# Editing a nanobody against UPF0201 protein CVV28_09545

The target is UPF0201 protein CVV28_09545 from Methanobacteriales, or possibly one domain of it.

Target sequence: MECLVEISSKINLTEDPEKVKKSIHNIFPKGNIQQDADKFFLKGNKDLLNNFKKTLEKREIIAVARLIMDNSLNDNTLTFYISKQTAFVNEINFSEGNSPLGDIQIKIDSSNLEEVLNWLAPIEEFDKF

The binder, a 121-residue nanobody, faces a helical stretch, a neighbouring loop and the C-terminal tail.

Starting binder: QVQLQESGGGLVQAGGSLRLSCAASRSGLYIAIRNWYRQPPGMQRELVATIDKYGSADYADSVKGRFTISRDRARNTVYLQMNSLKPEDTGVYYCNARILIVSEQRFVDYWGQGTQVTVSS

Folding the sequences together gives this model.
């Protein structure tokens, strides 16, 4: 399964950069955070997502995550957001990417996003007949 | 807010057909599943058909082979094609959508007001 992952967050002038880094690393602990202008970012492959995947399972929010991700596809790119504030305390709260101080953006590029999604947030069955 | 509106009900003779529609009032919704329920006279509301976001459908045994659920994503509308209608299909038909409220990270069910279907013998 091949994919390119970029995790990024804006660093506002009113923010402590070390707290922004902690928010990212709490959820995405692998790799070294780089800075370009007013943003921190991590780039890598699916290995960046291992802790995120485990946290979705532990918090029992796989169905929430999958529905948001399925609605966030555009061609070969998946882009979604989580709250920077709740990430600081090791919580995943999905957001719409419009928080005043910015959110953590997760961007995933793959030629087969369905395979990535089935691994990251497997489809859970809803009650039926 | 989200509103669901059913249409297409009416009076039809046994063996006839009707197509129900359920339109959602706006786009941009995180809809997990859409359902048709019915409430026969003097009875409890019962699930008739479901369709998930991937287009996978399921049906109550009593309507299987006669009813078909489908959707038109461009129009935010779900349909229930009802063929070979029987008097026991008489009732108020409700559409339902299970929608994610992102800020609360939970699912909430929304209901339409219902449309009457009467099948005469």
């Amino acid at each position: 399964m091949e994919c390119l992952v970029e995790i990024s967050s804006k660093i506002n002038l009113t923010e402590d950069p070390e707290k922004v880094k902690k928010s990212i690393h709490n959820i995405f602990p692998k790799g070294n955070i780089q800075q370009d202008a007013d943003k921190f970012f991590l780039k890598g492959n699916k290995d960046l997502l291992n802790n995120f995947k485990k946290t979705l399972e532990k918090r029992e929010i796989i169905a929430v995550a999958r529905l948001i991700m399925d609605n966030s596809l555009n061609d070969n790119t998946l882009t979604f957001y989580i709250s920077k504030q709740t990430a600081f305390v090791n919580e995943i709260n999905f957001s719409e990417g419009n928080s005043p101080l910015g959110d953590i953006q997760i961007k995933i590029d793959s030629s087969n996003l369905e395979e990535v999604l089935n691994w990251l947030a497997p489809i859970e069955e809803f009650d039926k007949f | 807010q989200v509103q669901l509106q059913e249409s297409g009900g009416g009076l039809v003779q046994a063996g006839g057909s009707l197509r129900l529609s359920c339109a959602a009032s706006r786009s941009g919704l995180y809809i997990a599943i859409r359902n048709w329920y019915r409430q026969p006279p003097g009875m409890q509301r019962e699930l008739v058909a479901t369709i998930d976001k991937y287009g996978s459908a399921d049906y109550a045994d009593s309507v299987k082979g006669r009813f078909t659920i489908s959707r038109d994503r461009a129009r935010n509308t779900v349909y229930l094609q009802m063929n070979s209608l029987k008097p026991e299909d008489t009732g108020v038909y409700y559409c339902n959508a299970r929608i994610l409220i992102v800020s609360e990270q939970r699912f909430v069910d929304y209901w339409g007001q219902g449309t009457q279907v009467t099948v005469s013998s």

Every structure and outcome here is a computer prediction, with no laboratory measurement behind it. Numbering runs sequentially along each chain, not by an antibody scheme.

## Q105N

Q: The binder's Gln105, in CDR3, hydrogen-bonds to the target backbone at Ile92 and Phe94 and touches Asn93. What does Q105N do?

A: It is predicted to diminish binding sharply, and no reliable pose emerges. Asparagine keeps the amide but is one carbon shorter, so it probably cannot reach that backbone.

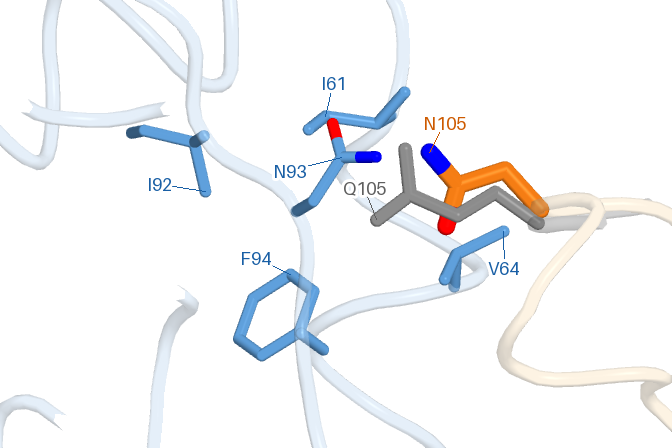
Q105N near target Ile92, Asn93 and Phe94, with the old side chain gray, the new one orange and target residues blue. Dashes in these pictures mark polar contacts in a single prediction; the description keeps to bonds found in a majority of the models.

## T50F and D58K

Q: In CDR2, Thr50 and Asp58 both rest against the target's Phe129. How does a candidate with T50F and D58K fare?

A: The modelled interface improves, making this the current lead. Both new residues touch Phe129, and Phe50 also reaches target Lys128. The binder's Asn35 and Leu47 gain contact with Lys128, while Ala32 loses target Phe126. Aromatic packing may help, but neither edit can be credited alone.

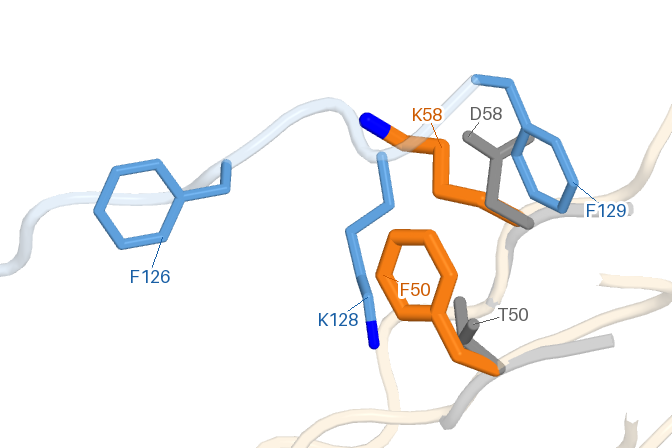
T50F and D58K beside target Phe126, Lys128 and Phe129.

## Q105N with Phe50 and Lys58

Q: Gln105 still bonds to the target backbone at Ile92 and Phe94. What does Q105N do in this background?

A: It is again predicted to be very harmful, leaving no dependable pose. Glutamine's reach seems to matter in both settings.

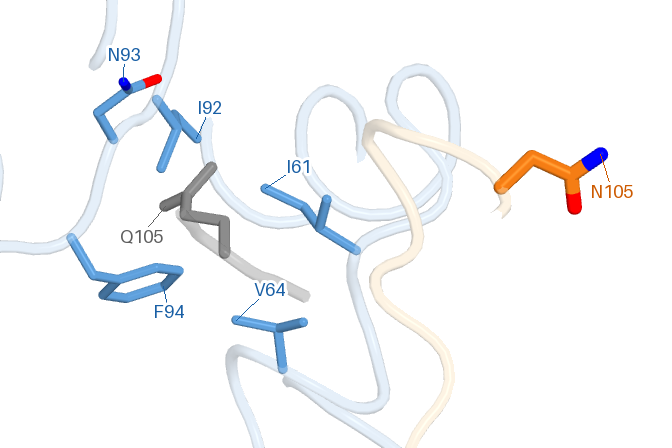
Q105N near target Ile92, Asn93 and Phe94.

## K58Y

Q: The binder's Lys58 lies against target Phe129. What about K58Y?

A: The modelled interface deteriorates badly, and the binder cannot be placed with confidence. Tyrosine might seem a natural partner for phenylalanine, and the contacts do not explain the result.

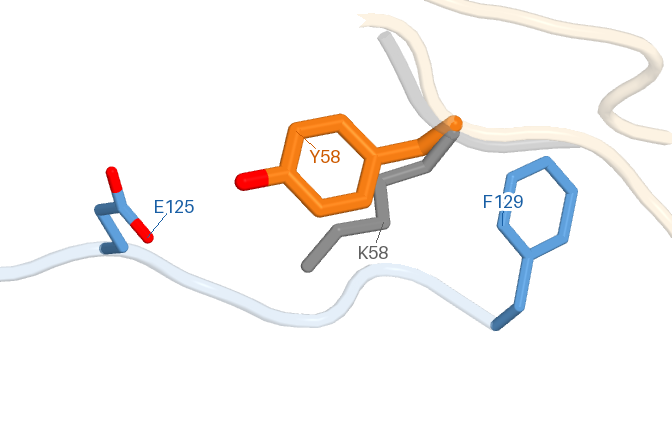
K58Y near target Glu125 and Phe129.

## N35T

Q: Asn35, in CDR1, hydrogen-bonds to target Lys128. What follows from N35T?

A: A steep loss of binding is predicted, with no convincing pose. Threonine is polar too, but its short, branched side chain may be unable to make the same bond.

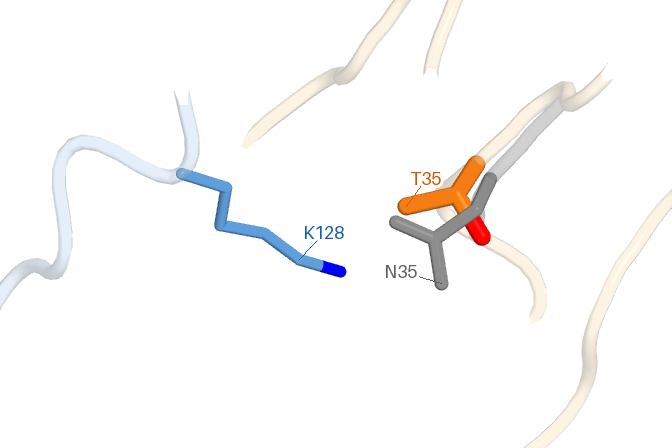
N35T near target Lys128.

## K53H

Q: Lys53, in CDR2, leans on the target's Leu67 and Asp70. How does K53H fare?

A: It is predicted to boost binding and joins the current lead. His53 keeps both contacts and adds a hydrogen bond to Asp70, while the binder's Tyr54 trades Asp70 for target Arg66. The rigid ring may position a donor better than flexible lysine does.

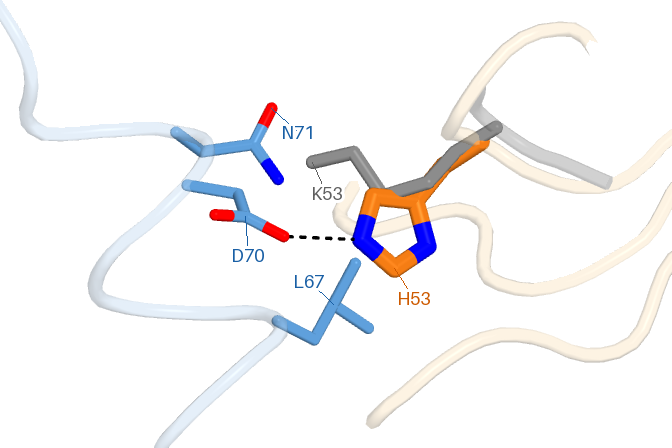
K53H beside target Leu67, Asp70 and Asn71.

## Y30S and F50K

Q: Tyr30, in CDR1, covers target Leu67, Ile68 and Asn71, while the binder's Phe50 meets Lys128 and Phe129. What happens with Y30S and F50K?

A: The pair is predicted to be very harmful, and no trustworthy pose is found. Two aromatic rings vanish at once, so the blame cannot be divided.

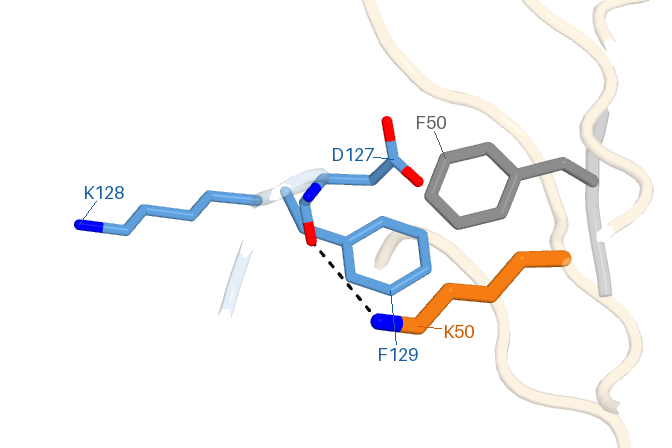
F50K near target Asp127, Lys128 and Phe129.

## Y30S and Y59Q

Q: Tyr30 sits on the target helix, whereas Tyr59, in CDR2, only grazes target Phe129. What about Y30S with Y59Q?

A: The modelled interface deteriorates. Ser30 touches Leu67 and hydrogen-bonds to Asn71 but loses Ile68, while Gln59 stays peripheral. Reduced helix coverage is the likelier cause, though the edits are not separated.

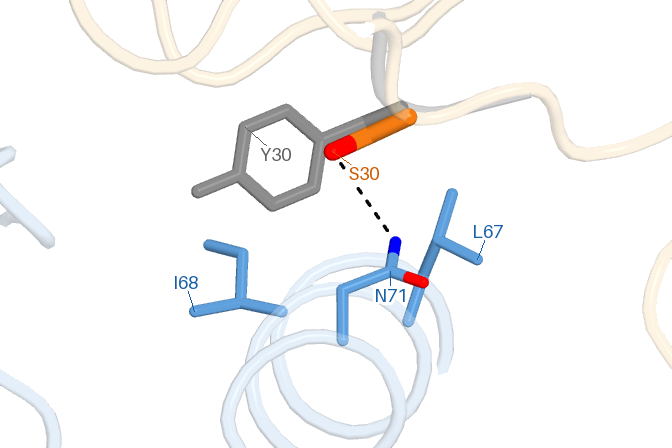
Y30S beside target Leu67, Ile68 and Asn71.

## Y30R

Q: What if Y30R replaces the ring lying over target Leu67, Ile68 and Asn71?

A: Predicted binding falls steeply, with no credible pose. Arginine is large, but its flexible, charged side chain probably suits this greasy patch poorly.

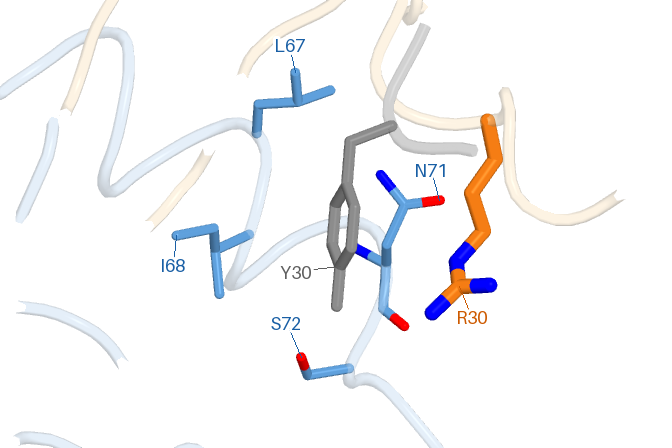
Y30R near target Leu67, Ile68, Asn71 and Ser72.

## Y30T and Y54T

Q: Besides Tyr30 on the helix, the binder has Tyr54 against target Arg66 and Ile123. How do Y30T and Y54T fare together?

A: They are predicted to diminish binding. Thr30 retains only Leu67, and Thr54 merely brushes Asp70 and Ile123. Lost packing at either position could be responsible.

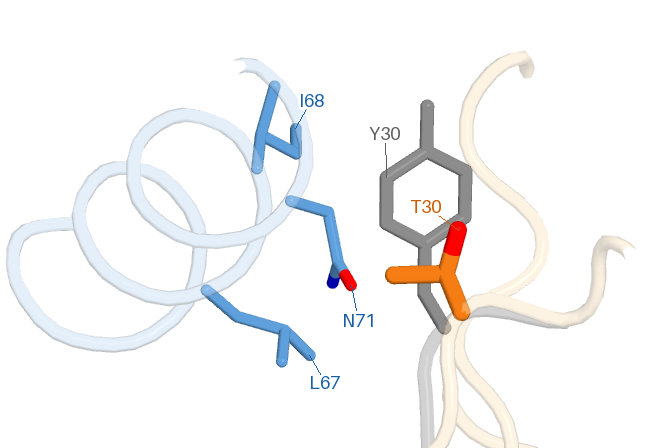
Y30T beside target Leu67, Ile68 and Asn71.

## V102W

Q: Val102, in CDR3, touches target Phe94. What does V102W do?

A: The edit is predicted to be helpful and enters the current lead. Trp102 spans target Ile68, Phe94, Ser95 and Glu96, its broad ring apparently bridging helix and loop. Elsewhere, the binder's Asn35 and Phe50 switch from Lys128 to Asp127, Leu47 leaves Lys128, and Ala32 regains Phe126.

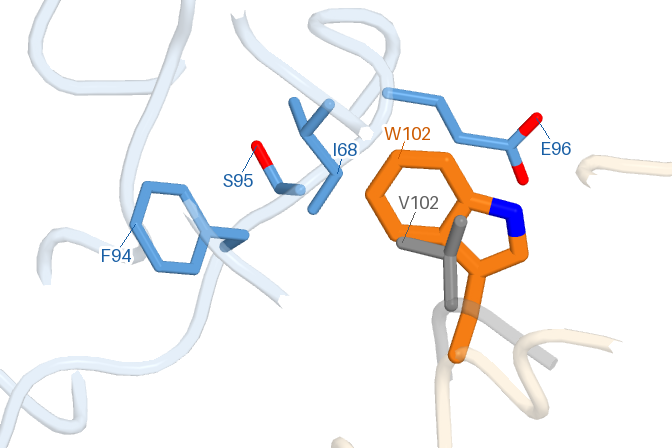
V102W beside target Ile68, Phe94, Ser95 and Glu96.

## F107I

Q: Phe107, in CDR3, nestles among target Ala63, Val64, Leu67 and Phe126. What about F107I?

A: The modelled interface deteriorates. Ile107 touches the same residues, so the contacts offer no explanation, although a flat ring may fill the space better.

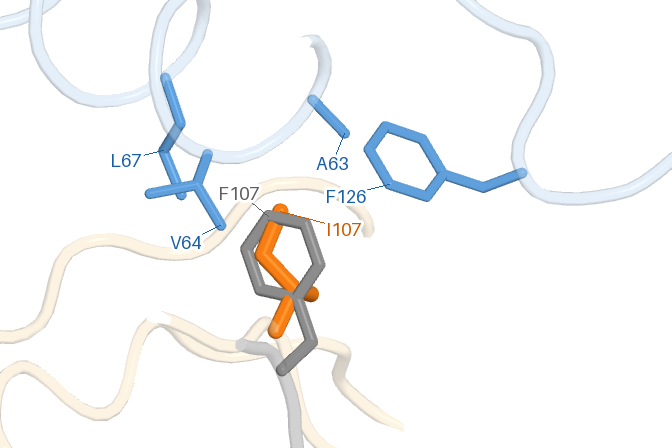
F107I beside target Ala63, Val64, Leu67 and Phe126.

## A32S

Q: Ala32, in CDR1, sits against target Phe126. What follows from A32S?

A: It is predicted to diminish binding greatly. The pose shifts, leaving Ser32 just skimming Leu67. The binder's Arg34 gains a salt bridge to target Glu125, but Tyr30 loses Leu67, Ile33 loses Phe126 and Asn35 loses Asp127. A hydroxyl may be unwelcome in this nonpolar spot.

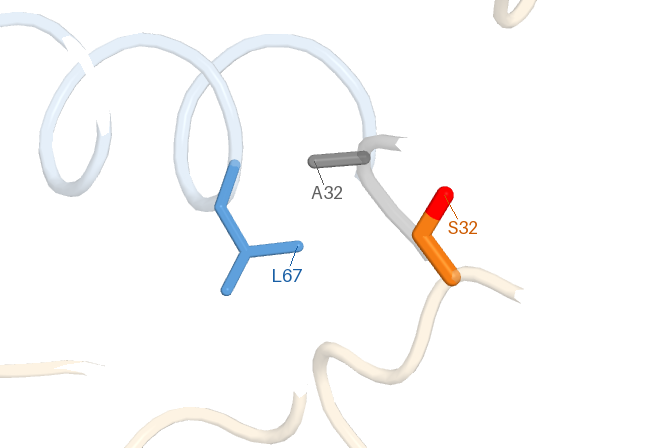
A32S near target Leu67.

## Y30G

Q: Y30G removes the side chain that covers target Leu67, Ile68 and Asn71. What is the effect?

A: The modelled interface deteriorates severely. Gly30 hardly reaches those residues. The binder's Leu29 and Ile31 gain backbone hydrogen bonds to Asn71, but Ala32, Ile33 and Asn35 lose contacts with the tail. The ring probably both covers the helix and positions CDR1.

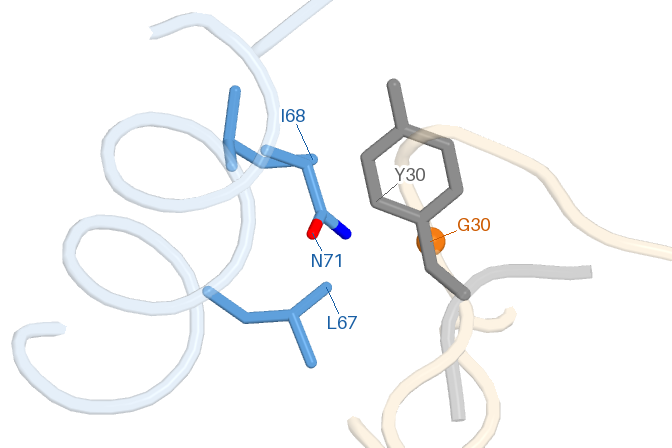
Y30G beside target Leu67, Ile68 and Asn71.

## R98N

Q: Arg98, in CDR3, forms a salt bridge with target Asp127. How does R98N fare?

A: It is predicted to be very harmful. The binder shifts, Asn98 only grazes Leu67, and CDR1 contacts with Phe126 and Asp127 disappear. The binder's Asp52 also ends up near the like-charged Glu125. The salt bridge likely helps hold the tail in place.

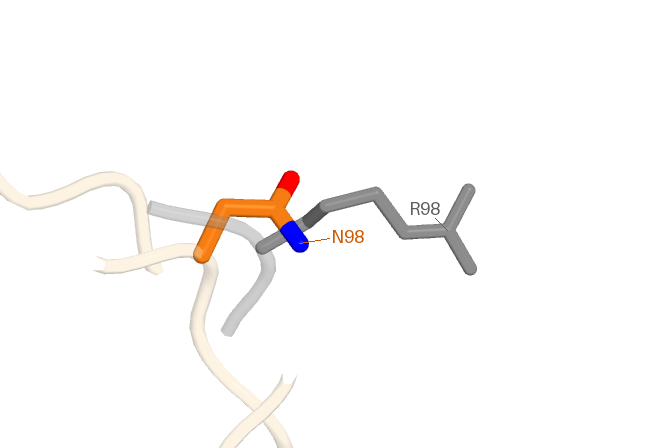
Close-up of the binder's R98N edit.

## The design with T50F, D58K, K53H and V102W

The best design carries these four edits and is predicted to bind far better than the start, though its modelled interface is only moderately confident.

Final binder: QVQLQESGGGLVQAGGSLRLSCAASRSGLYIAIRNWYRQPPGMQRELVAFIDHYGSAKYADSVKGRFTISRDRARNTVYLQMNSLKPEDTGVYYCNARILIWSEQRFVDYWGQGTQVTVSS

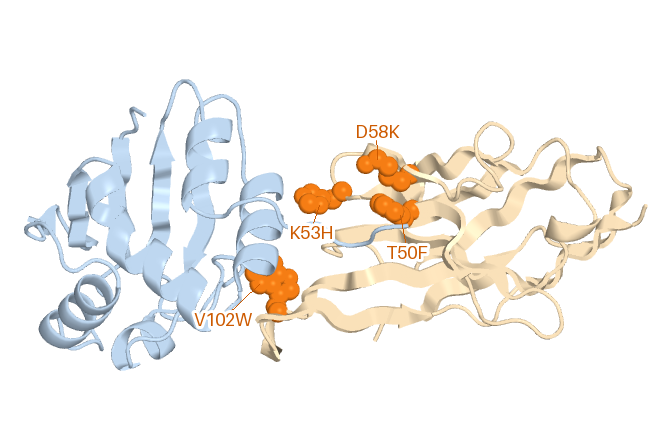
The final complex, with the target pale blue, the binder pale orange and the changed side chains as orange spheres.

## What this target wants

Along the target helix, the predictions favor broad rings: the binder's Tyr30 over Leu67 and Ile68, Phe107 by Ala63 and Val64, and Trp102 reaching across to Phe94. Polar partners appear to need the proper reach, with His53 bonding to target Asp70 and Gln105 to the Phe94 backbone.

At the tail, they favor small, nonpolar Ala32 against target Phe126, Asn35 and Arg98 facing Asp127, and the Phe50 and Lys58 pair around Phe129.

They argue against shrinking or charging binder position 30, shortening Gln105 or Arg98, and introducing Ser32, Thr35, Tyr58 or Ile107.